Engineer: The target is a phosphopantetheine attachment site protein from Pseudomonadota, and the binder is an antibody Fv.

Target sequence: MSLIDTLQRHISTFISTEADLPADEIDLHSPLGALGVGSLLGTRLIGNLEEHFAVRLRPTLLFEHPSIAELASAVAGIVAGDQQKESAHV

Starting design: VH: EVQLVQSGAEVKKPGSSVKVSCKASGYTFTKGFIHWVRQAPGQGLEWIGEIIPANGNTNYNQKFKDRATLTVDKSTSTAYMELSSLRSEDTAVYYCAREQITEDGDQRKFIWGQGTLVTVSS VL: DIQMTQSPSSVSASVGDRVTITCKASQGILIYLAWYQQKPGKSPKLLIYAAHNLQSGVPSRFSDSGSGTDFTLTISSLQPEDFATYFCQQLSDLTSTFGGGTKVEIK

Computed backbone of the complex, before any changes:
Amino acid sequence: MSLIDTLQRHISTFISTEADLPADEIDLHSPLGALGVGSLLGTRLIGNLEEHFAVRLRPTLLFEHPSIAELASAVAGIVAGDQQKESAHV
Amino acid sequence: EVQLVQSGAEVKKPGSSVKVSCKASGYTFTKGFIHWVRQAPGQGLEWIGEIIPANGNTNYNQKFKDRATLTVDKSTSTAYMELSSLRSEDTAVYYCAREQITEDGDQRKFIWGQGTLVTVSS
Amino acid sequence: DIQMTQSPSSVSASVGDRVTITCKASQGILIYLAWYQQKPGKSPKLLIYAAHNLQSGVPSRFSDSGSGTDFTLTISSLQPEDFATYFCQQLSDLTSTFGGGTKVEIK
């Protein structure tokens, strides 16, 4: 399973749990606001991603990438970039 | 319960390097972030950078990027800050601090070490 | 970097006074602001984190308000142990920055 697929599942599960939405109602391309992700829940999502994937994220990513698919792609790029830095150092 | 215990005071000459240690206990070392902050005598707090112990990745204050190196040793739950090419203006108390990120992600709490005085003099 | 402008730089006050300290961020930081108290020779002590969350063990006379760019720390009735320097810190960026500090002195 790709890192993007993993991130999409993780973010979808977070939203399903925290916004009390059935998983089958979660469209990966809907605006996060339409899925119930306001400023408080968005703040929690950023912190959840930071801990689970061991990365530092700017909270503005939610505004720059306002769907599950876009956010997952952006975070995957950051995680992959961090892994490339570590490999180049070895 | 959470404690950050730093290495002792150091006196250094200009041009040398210093490496300050920060031993963590009372929590899972790979959860969260470790920050380094300094305070020159009579001055405010200046952020040096952060490190993610889980993978060793760092973010630095641009002012220190070329001289500071943050590392961790997961086997000893210890973080390190090394500052090279020391100058007299680097005389300061150096702090490590732990940032806890909870499962809900909206609460960020810092627990500070006791500080390490580094004096740079000829 | 996000600059934090803290004011005033010092305040003279008496026990029982209401003290108000402000921090302005050069750009929006949402709720990613912390307040610290520091006494001479001691490490900073966290008072409030993620804006509006009072740290355990901190007296209820400490409170804050604001979001976005403008934040305020209030000590509703100053006590003798509150004479110290206070700092704000932003945590919303890949870097972090501190306000310049406010020294609260006995009048």
């Amino acid at each position: 399973m790709s890192l993007i697929d993993t991130l999409q599942r993780h973010i979808s599960t977070f939203i399903s749990t925290e916004a009390d939405l059935p998983a089958d109602e979660i469209d990966l391309h809907s605006p996060l606001g339409a899925l119930g992700v306001g400023s408080l829940l968005g703040t929690r999502l950023i912190g959840n991603l930071e801990e689970h994937f061991a990365v530092r994220l700017r909270p503005t990513l939610l505004f720059e990438h306002p769907s599950i698919a876009e956010l997952a792609s952006a975070v995957a790029g950051i995680v992959a970039g961090d892994q490339q830095k570590e490999s180049a150092h070895v | 319960e959470v404690q950050l215990v730093q290495s002792g005071a150091e006196v250094k000459k200009p041009g040398s390097s210093v490496k300050v240690s920060c031993k963590a206990s009372g929590y899972t070392f790979t959860k969260g972030f470790i920050h380094w902050v300094r305070q020159a005598p009579g001055q405010g707090l200046e952020w040096i950078g952060e490190i993610i112990p889980a993978n060793g990745n760092t973010n630095y204050n641009q002012k220190f990027k070329d001289r500071a190196t943050l590392t961790v040793d997961k086997s000893t739950s210890t973080a390190y800050m090394e500052l090279s090419s020391l100058r007299s203006e680097d005389t300061a108390v150096y702090y490590c601090a732990r940032e806890q990120i909870t499962e809900d992600g909206d609460q960020r709490k810092f627990i500070w070490g006791q500080g390490t005085l580094v004096t740079v003099s000829s | 970097d996000i600059q934090m402008t803290q004011s005033p730089s010092s305040v003279s006050a008496s026990v029982g006074d209401r003290v108000t300290i402000t921090c302005k961020a050069s750009q929006g930081i949402l709720i990613y602001l912390a307040w610290y108290q520091q006494k001479p020779g001691k490490s900073p002590k966290l008072l409030i984190y993620a804006a509006h969350n009072l740290q355990s063990g901190v007296p209820s006379r400490f409170s804050d308000s604001g979001s976005g760019t403008d934040f305020t720390l209030t000590i509703s009735s100053l006590q003798p142990e509150d004479f110290a320097t206070y700092f704000c810190q932003q945590l919303s960026d890949l870097t972090s920055t501190f306000g310049g500090g406010t020294k609260v002195e006995i009048k």

Where does the antibody sit?

Analyst: On a largely helical surface that includes a loop from target Ala54 to Arg58. Numbering runs sequentially along each chain, without an antibody scheme. Every structure and effect here is a computed prediction, with no binding measurements behind it.

Engineer: What does heavy-chain I52Y do?

Analyst: Ile52, in CDR-H2, rests against target Ala54 and Val55. With tyrosine, the candidate is a poorer predicted binder than the start. Tyr52 keeps the contact with target Ala54 and hydrogen-bonds to the backbone of target Glu51, but both it and heavy-chain Phe33 lose target Val55. The ring may be too bulky here.

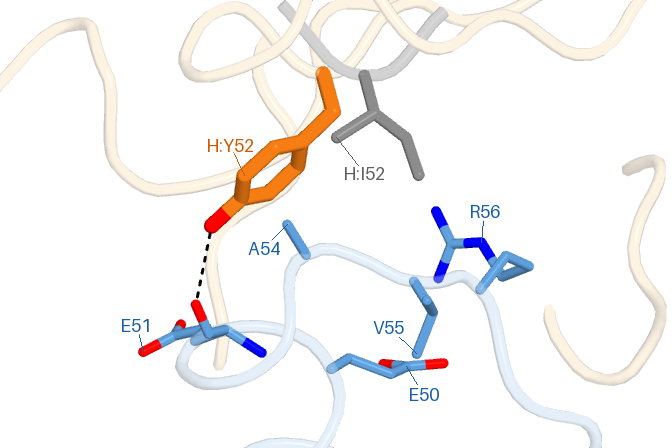
Heavy-chain I52Y near target Glu51, Ala54 and Val55, with the old side chain gray, the new one orange and target residues blue. Throughout, dashed lines are the polar contacts of just the one model drawn; the discussion ignores those that don't recur across predictions.

Engineer: And heavy-chain K31H, in CDR-H1?

Analyst: Lys31 only grazes target Glu51. This candidate is expected to be a weaker binder. Histidine makes the same faint contact, while heavy-chain Asn57 loses its packing against target Asp82. Giving up a positive charge near a glutamate could matter, though the contacts offer no clear explanation.

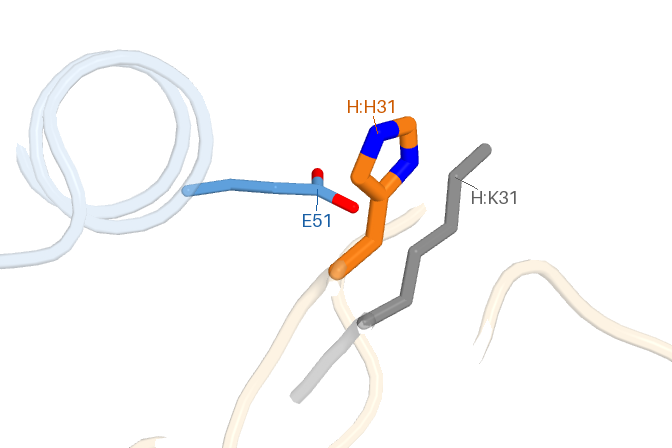
Heavy-chain K31H beside target Glu51.

Engineer: What about heavy-chain F33E?

Analyst: Phe33, also in CDR-H1, lies against target Glu50, Val55 and Arg56. The mutation makes a far poorer predicted binder. The antibody can no longer be placed reliably, so its new contacts are unknown. Plausibly it suffers from losing a broad aromatic surface and bringing an acid toward target Glu50.

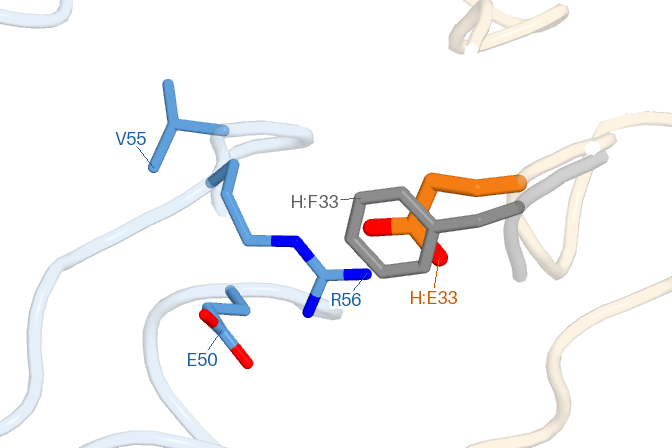
Heavy-chain F33E laid onto the earlier design's pose, with target Glu50, Val55 and Arg56.

Engineer: How does heavy-chain N57D fare?

Analyst: Asn57, in CDR-H2, touches target Asp82 and hydrogen-bonds to it. A weaker binder is expected. The aspartate sits close to target Asp82 and Glu86, and heavy-chain Phe33 loses target Val55. Since the side chain hardly changes size, repulsion between negative charges is the likely cause.

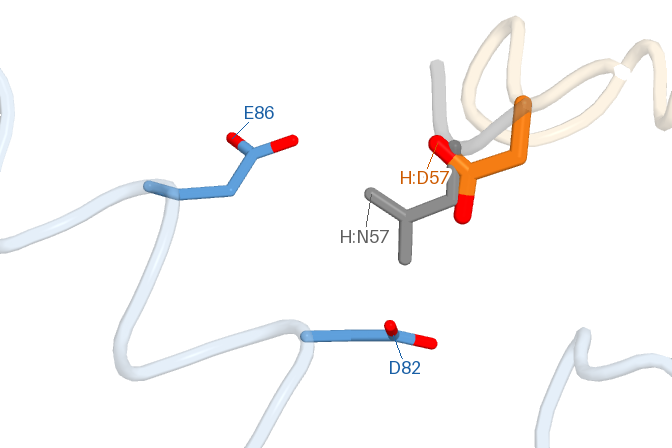
Heavy-chain N57D with target Asp82 and Glu86.

Engineer: On the other chain, what comes of light-chain Y32N?

Analyst: Tyr32, in CDR-L1, leans on target Thr43 and Pro59. Predicted binding is about the same, so the start remains the best design so far. Asparagine only skims those residues, which suggests the ring's packing is dispensable in this design.

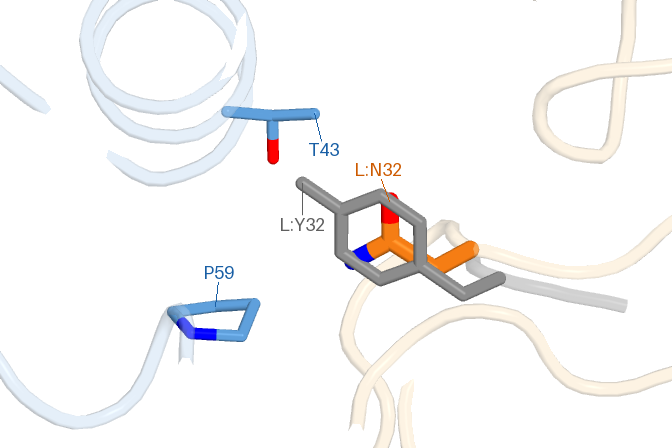
Light-chain Y32N with target Thr43 and Pro59.

Engineer: What happens with heavy-chain A54V?

Analyst: This CDR-H2 alanine just brushes the target's own Ala54. The candidate is a poorer predicted binder. Valine makes no closer contact, and heavy-chain Phe33 loses target Val55, so the branched side chain may unsettle the local fit while adding nothing.

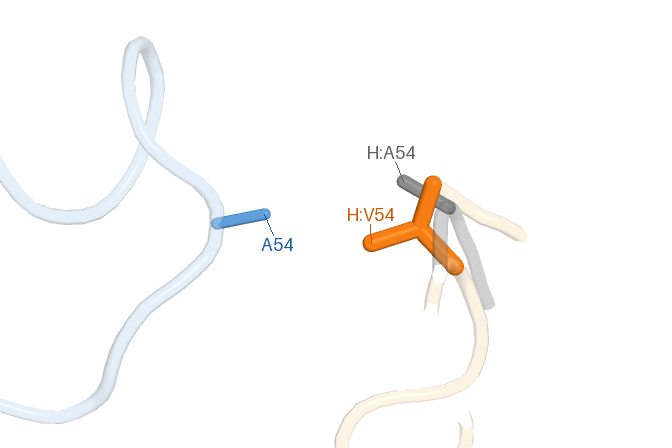
Heavy-chain A54V opposite target Ala54.

Engineer: And its neighbor, with heavy-chain N55M?

Analyst: Asn55 hydrogen-bonds to the backbone of target Ala54. With methionine, the antibody is expected to be a much weaker binder. No dependable arrangement of the complex emerges. Methionine's side chain cannot replace the amide's hydrogen bond, which probably helps hold CDR-H2 against the target loop.

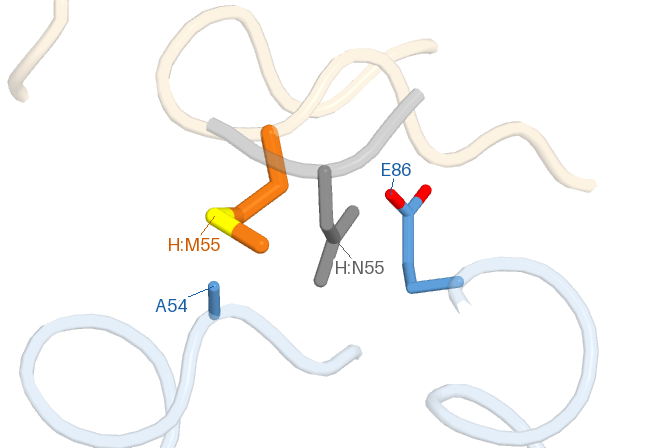
Heavy-chain N55M with target Ala54 and Glu86.

Engineer: What does heavy-chain A54F give?

Analyst: Again the original alanine has only a glancing contact with target Ala54. The result is a poorer predicted binder, even though phenylalanine settles against that residue and light-chain Leu94 gains contact with target Leu57. The added contacts don't explain the drop, but together with valine it suggests this position prefers a small residue.

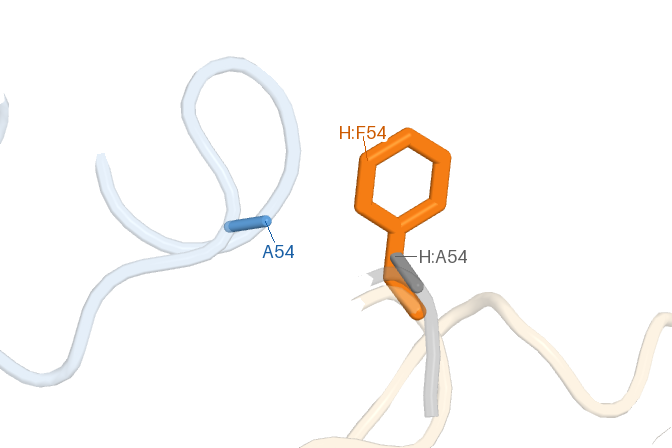
Heavy-chain A54F opposite target Ala54.

Engineer: How about heavy-chain I52L?

Analyst: This replaces the isoleucine lying on target Ala54 and Val55. Expected binding is essentially unchanged, and isoleucine stays. Leucine retains only target Ala54, and packing is lost between heavy-chain Phe33 and target Val55, heavy-chain Glu50 and target Arg56, and heavy-chain Asn57 and target Asp82. Leucine and tyrosine both give up target Val55, so tyrosine's penalty more likely reflects its size or polarity.

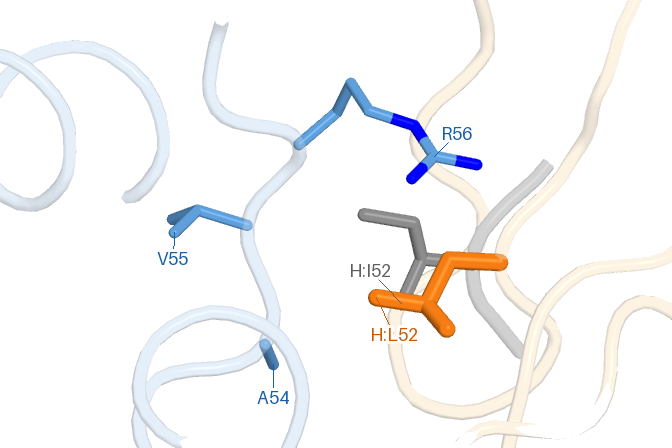
Heavy-chain I52L with target Ala54, Val55 and Arg56.

Engineer: What is the effect of light-chain S92F?

Analyst: Ser92, in CDR-L3, scarcely reaches target Arg58 and Pro59. The candidate is expected to be a stronger binder and becomes the best design so far. Phenylalanine lies against target Pro59 and Thr60. Aromatic rings pair well with proline, and this one probably covers surface that serine leaves open.

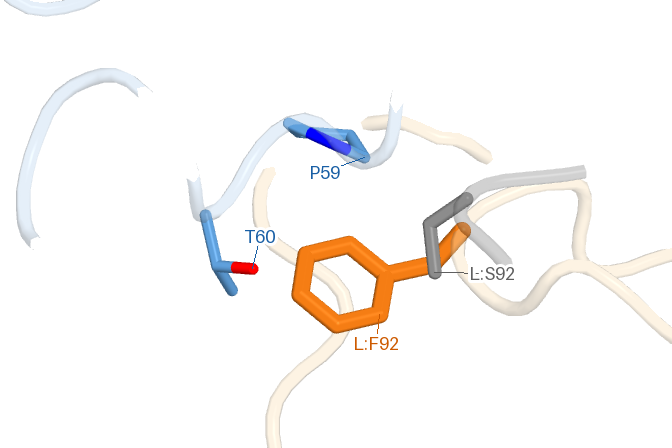
Light-chain S92F with target Pro59 and Thr60.

Engineer: With that carried forward, what does heavy-chain N57R do?

Analyst: It removes the asparagine that touches and hydrogen-bonds to target Asp82. This is a better predicted binder, and the mutation is kept. Arginine hydrogen-bonds to the backbone of target Ile78 and Val79, at the end of a helix. Elsewhere, light-chain Ile31 gains target Thr43 and heavy-chain Asp106 loses target Arg44. Exposed carbonyls and nearby acids likely favor a positive charge, which also fits the aspartate result.

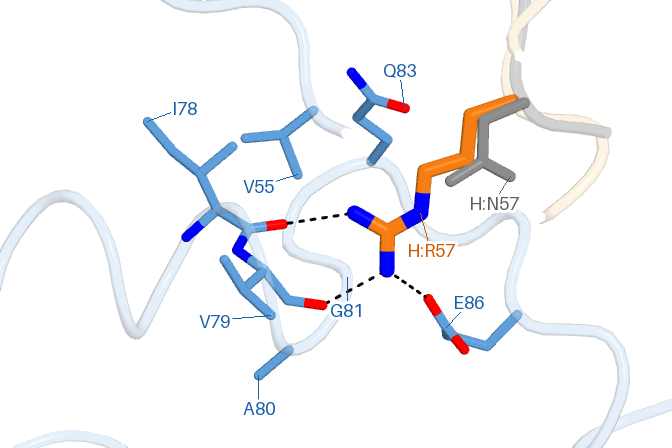
Heavy-chain N57R near target Ile78, Val79 and Glu86.

Engineer: On that background, what about heavy-chain E103L?

Analyst: Glu103, in CDR-H3, uses its backbone to hydrogen-bond to target Asn48. The candidate is expected to be a weaker binder than the best design so far. Leucine contacts target Phe14, Arg44 and Asn48, but the salt bridge from heavy-chain Asp104 to target Arg44 disappears. The new packing apparently fails to repay the lost polar interactions.

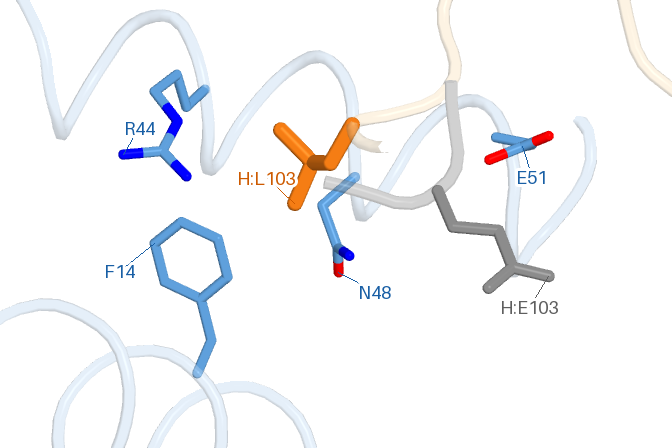
Heavy-chain E103L with target Phe14, Arg44 and Asn48.

Engineer: And heavy-chain Q100E, in the same loop?

Analyst: Gln100 has no consistent contact with the target. Glutamate gives a better predicted binder, now the best design so far. It only grazes target Glu51, but heavy-chain Phe33 now touches that residue and the backbone of heavy-chain Ile101 hydrogen-bonds to it. Heavy-chain Asp104 trades its salt bridge with target Arg44 for a backbone hydrogen bond, while heavy-chain Phe33 and Ile101 lose target Val55 and Glu50, respectively. The benefit seems indirect, perhaps a reseating of CDR-H3.

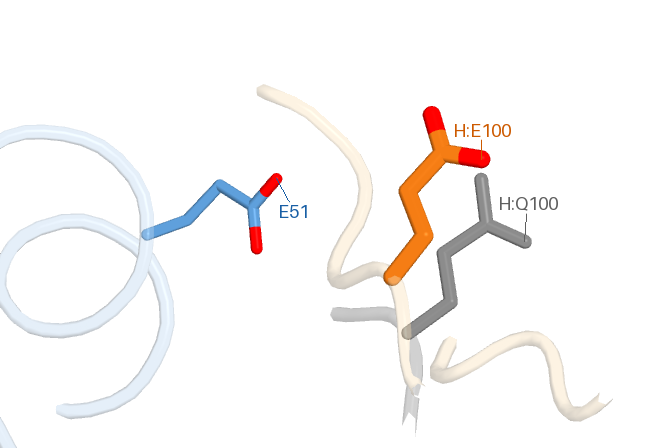
Heavy-chain Q100E beside target Glu51.

Engineer: What follows from heavy-chain R108Y?

Analyst: Arg108, in CDR-H3, forms a salt bridge with target Glu50 while lying near the like-charged target Arg56. The candidate is a far poorer predicted binder. Tyrosine finds no lasting contact, and heavy-chain Phe33's packing and Ile101's hydrogen bond with target Glu51 both vanish. The salt bridge is probably worth much more than relief from repulsion.

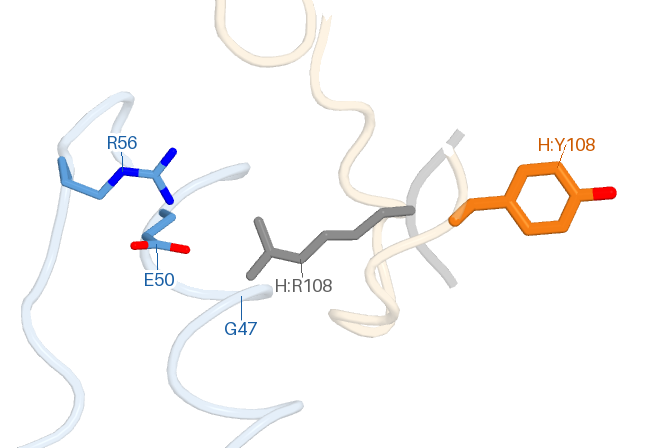
Heavy-chain R108Y with target Gly47, Glu50 and Arg56.

Engineer: How does light-chain I31L compare?

Analyst: Ile31, in CDR-L1, sits against target Ser39 and Leu40. The two designs are comparable predicted binders, so isoleucine remains. Leucine touches the same residues, suggesting either aliphatic shape serves.

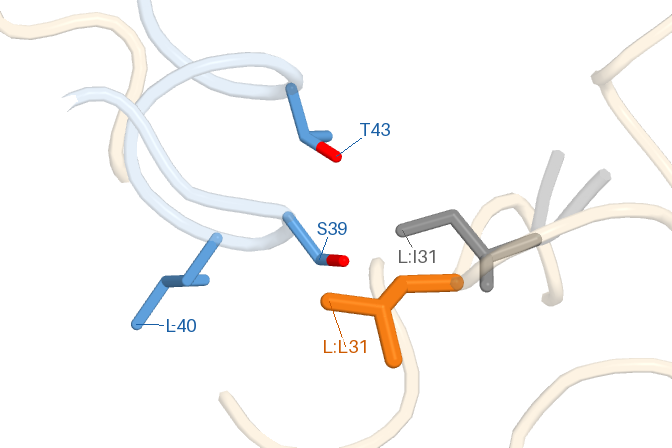
Light-chain I31L with target Ser39, Leu40 and Thr43.

Engineer: What about heavy-chain G32A?

Analyst: Gly32, in CDR-H1, makes marginal contact with target Glu51. A much weaker binder is expected. Alanine has no stable contact, and the antibody shifts on the target. Heavy-chain Phe33 loses its packing with target Glu51, and heavy-chain Ile101 and Glu103 lose their backbone hydrogen bonds to target Glu51 and Asn48. Heavy-chain Arg108 gains a hydrogen bond to the backbone of target Leu57, but heavy-chain Glu99 approaches the like-charged target Glu50. There may be no room for a methyl group, or the loop may need glycine's backbone freedom.

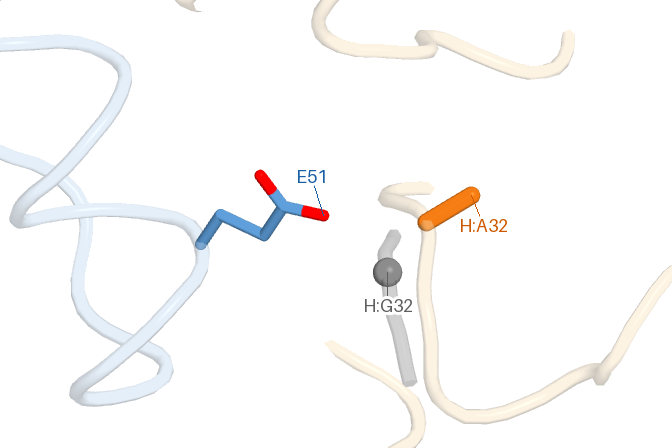
Heavy-chain G32A beside target Glu51.

Engineer: Which design comes out best overall?

Analyst: The one combining light-chain S92F with heavy-chain N57R and Q100E. It is a far better predicted binder than the start, and its interface is modelled with confidence.

Its sequence: VH: EVQLVQSGAEVKKPGSSVKVSCKASGYTFTKGFIHWVRQAPGQGLEWIGEIIPANGRTNYNQKFKDRATLTVDKSTSTAYMELSSLRSEDTAVYYCAREEITEDGDQRKFIWGQGTLVTVSS VL: DIQMTQSPSSVSASVGDRVTITCKASQGILIYLAWYQQKPGKSPKLLIYAAHNLQSGVPSRFSDSGSGTDFTLTISSLQPEDFATYFCQQLFDLTSTFGGGTKVEIK

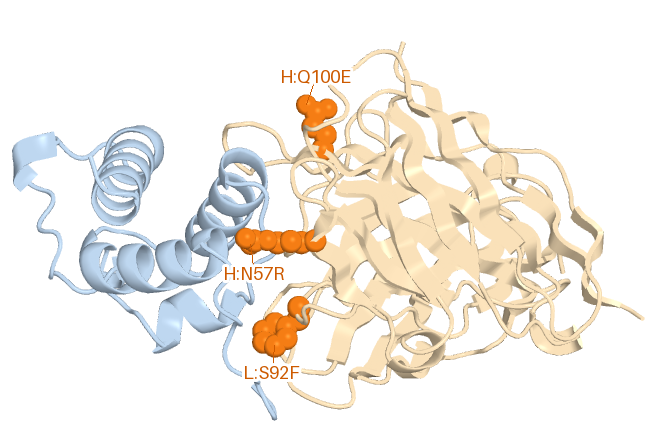
The whole final complex, with the target pale blue, the binder pale orange and side chains that differ from the start as orange spheres.

Engineer: So what does this target want from a binder?

Analyst: The predictions favor a heavy-chain core with aromatic Phe33 against target Glu50, Glu51 and Arg56, a glycine just before it, Asn55 bonding to the target loop's backbone, and positive Arg108 paired with target Glu50. Heavy-chain Glu50 and Glu99 form salt bridges with target Arg56, though no candidate tests them.

Around that core, they favor an aromatic ring at light-chain 92 over target Pro59 and Thr60, arginine at heavy-chain 57 by the helix end, and glutamate at heavy-chain 100. Heavy-chain 52 and light-chain 31 accept isoleucine or leucine, and light-chain 32 tolerates asparagine in the starting design.

On the heavy chain, they argue against replacing the core residues tested, and against histidine at 31, tyrosine at 52, extra bulk at 54, an acid at 57 and leucine at 103. Added hydrophobic contact alone does not reliably make a better predicted binder.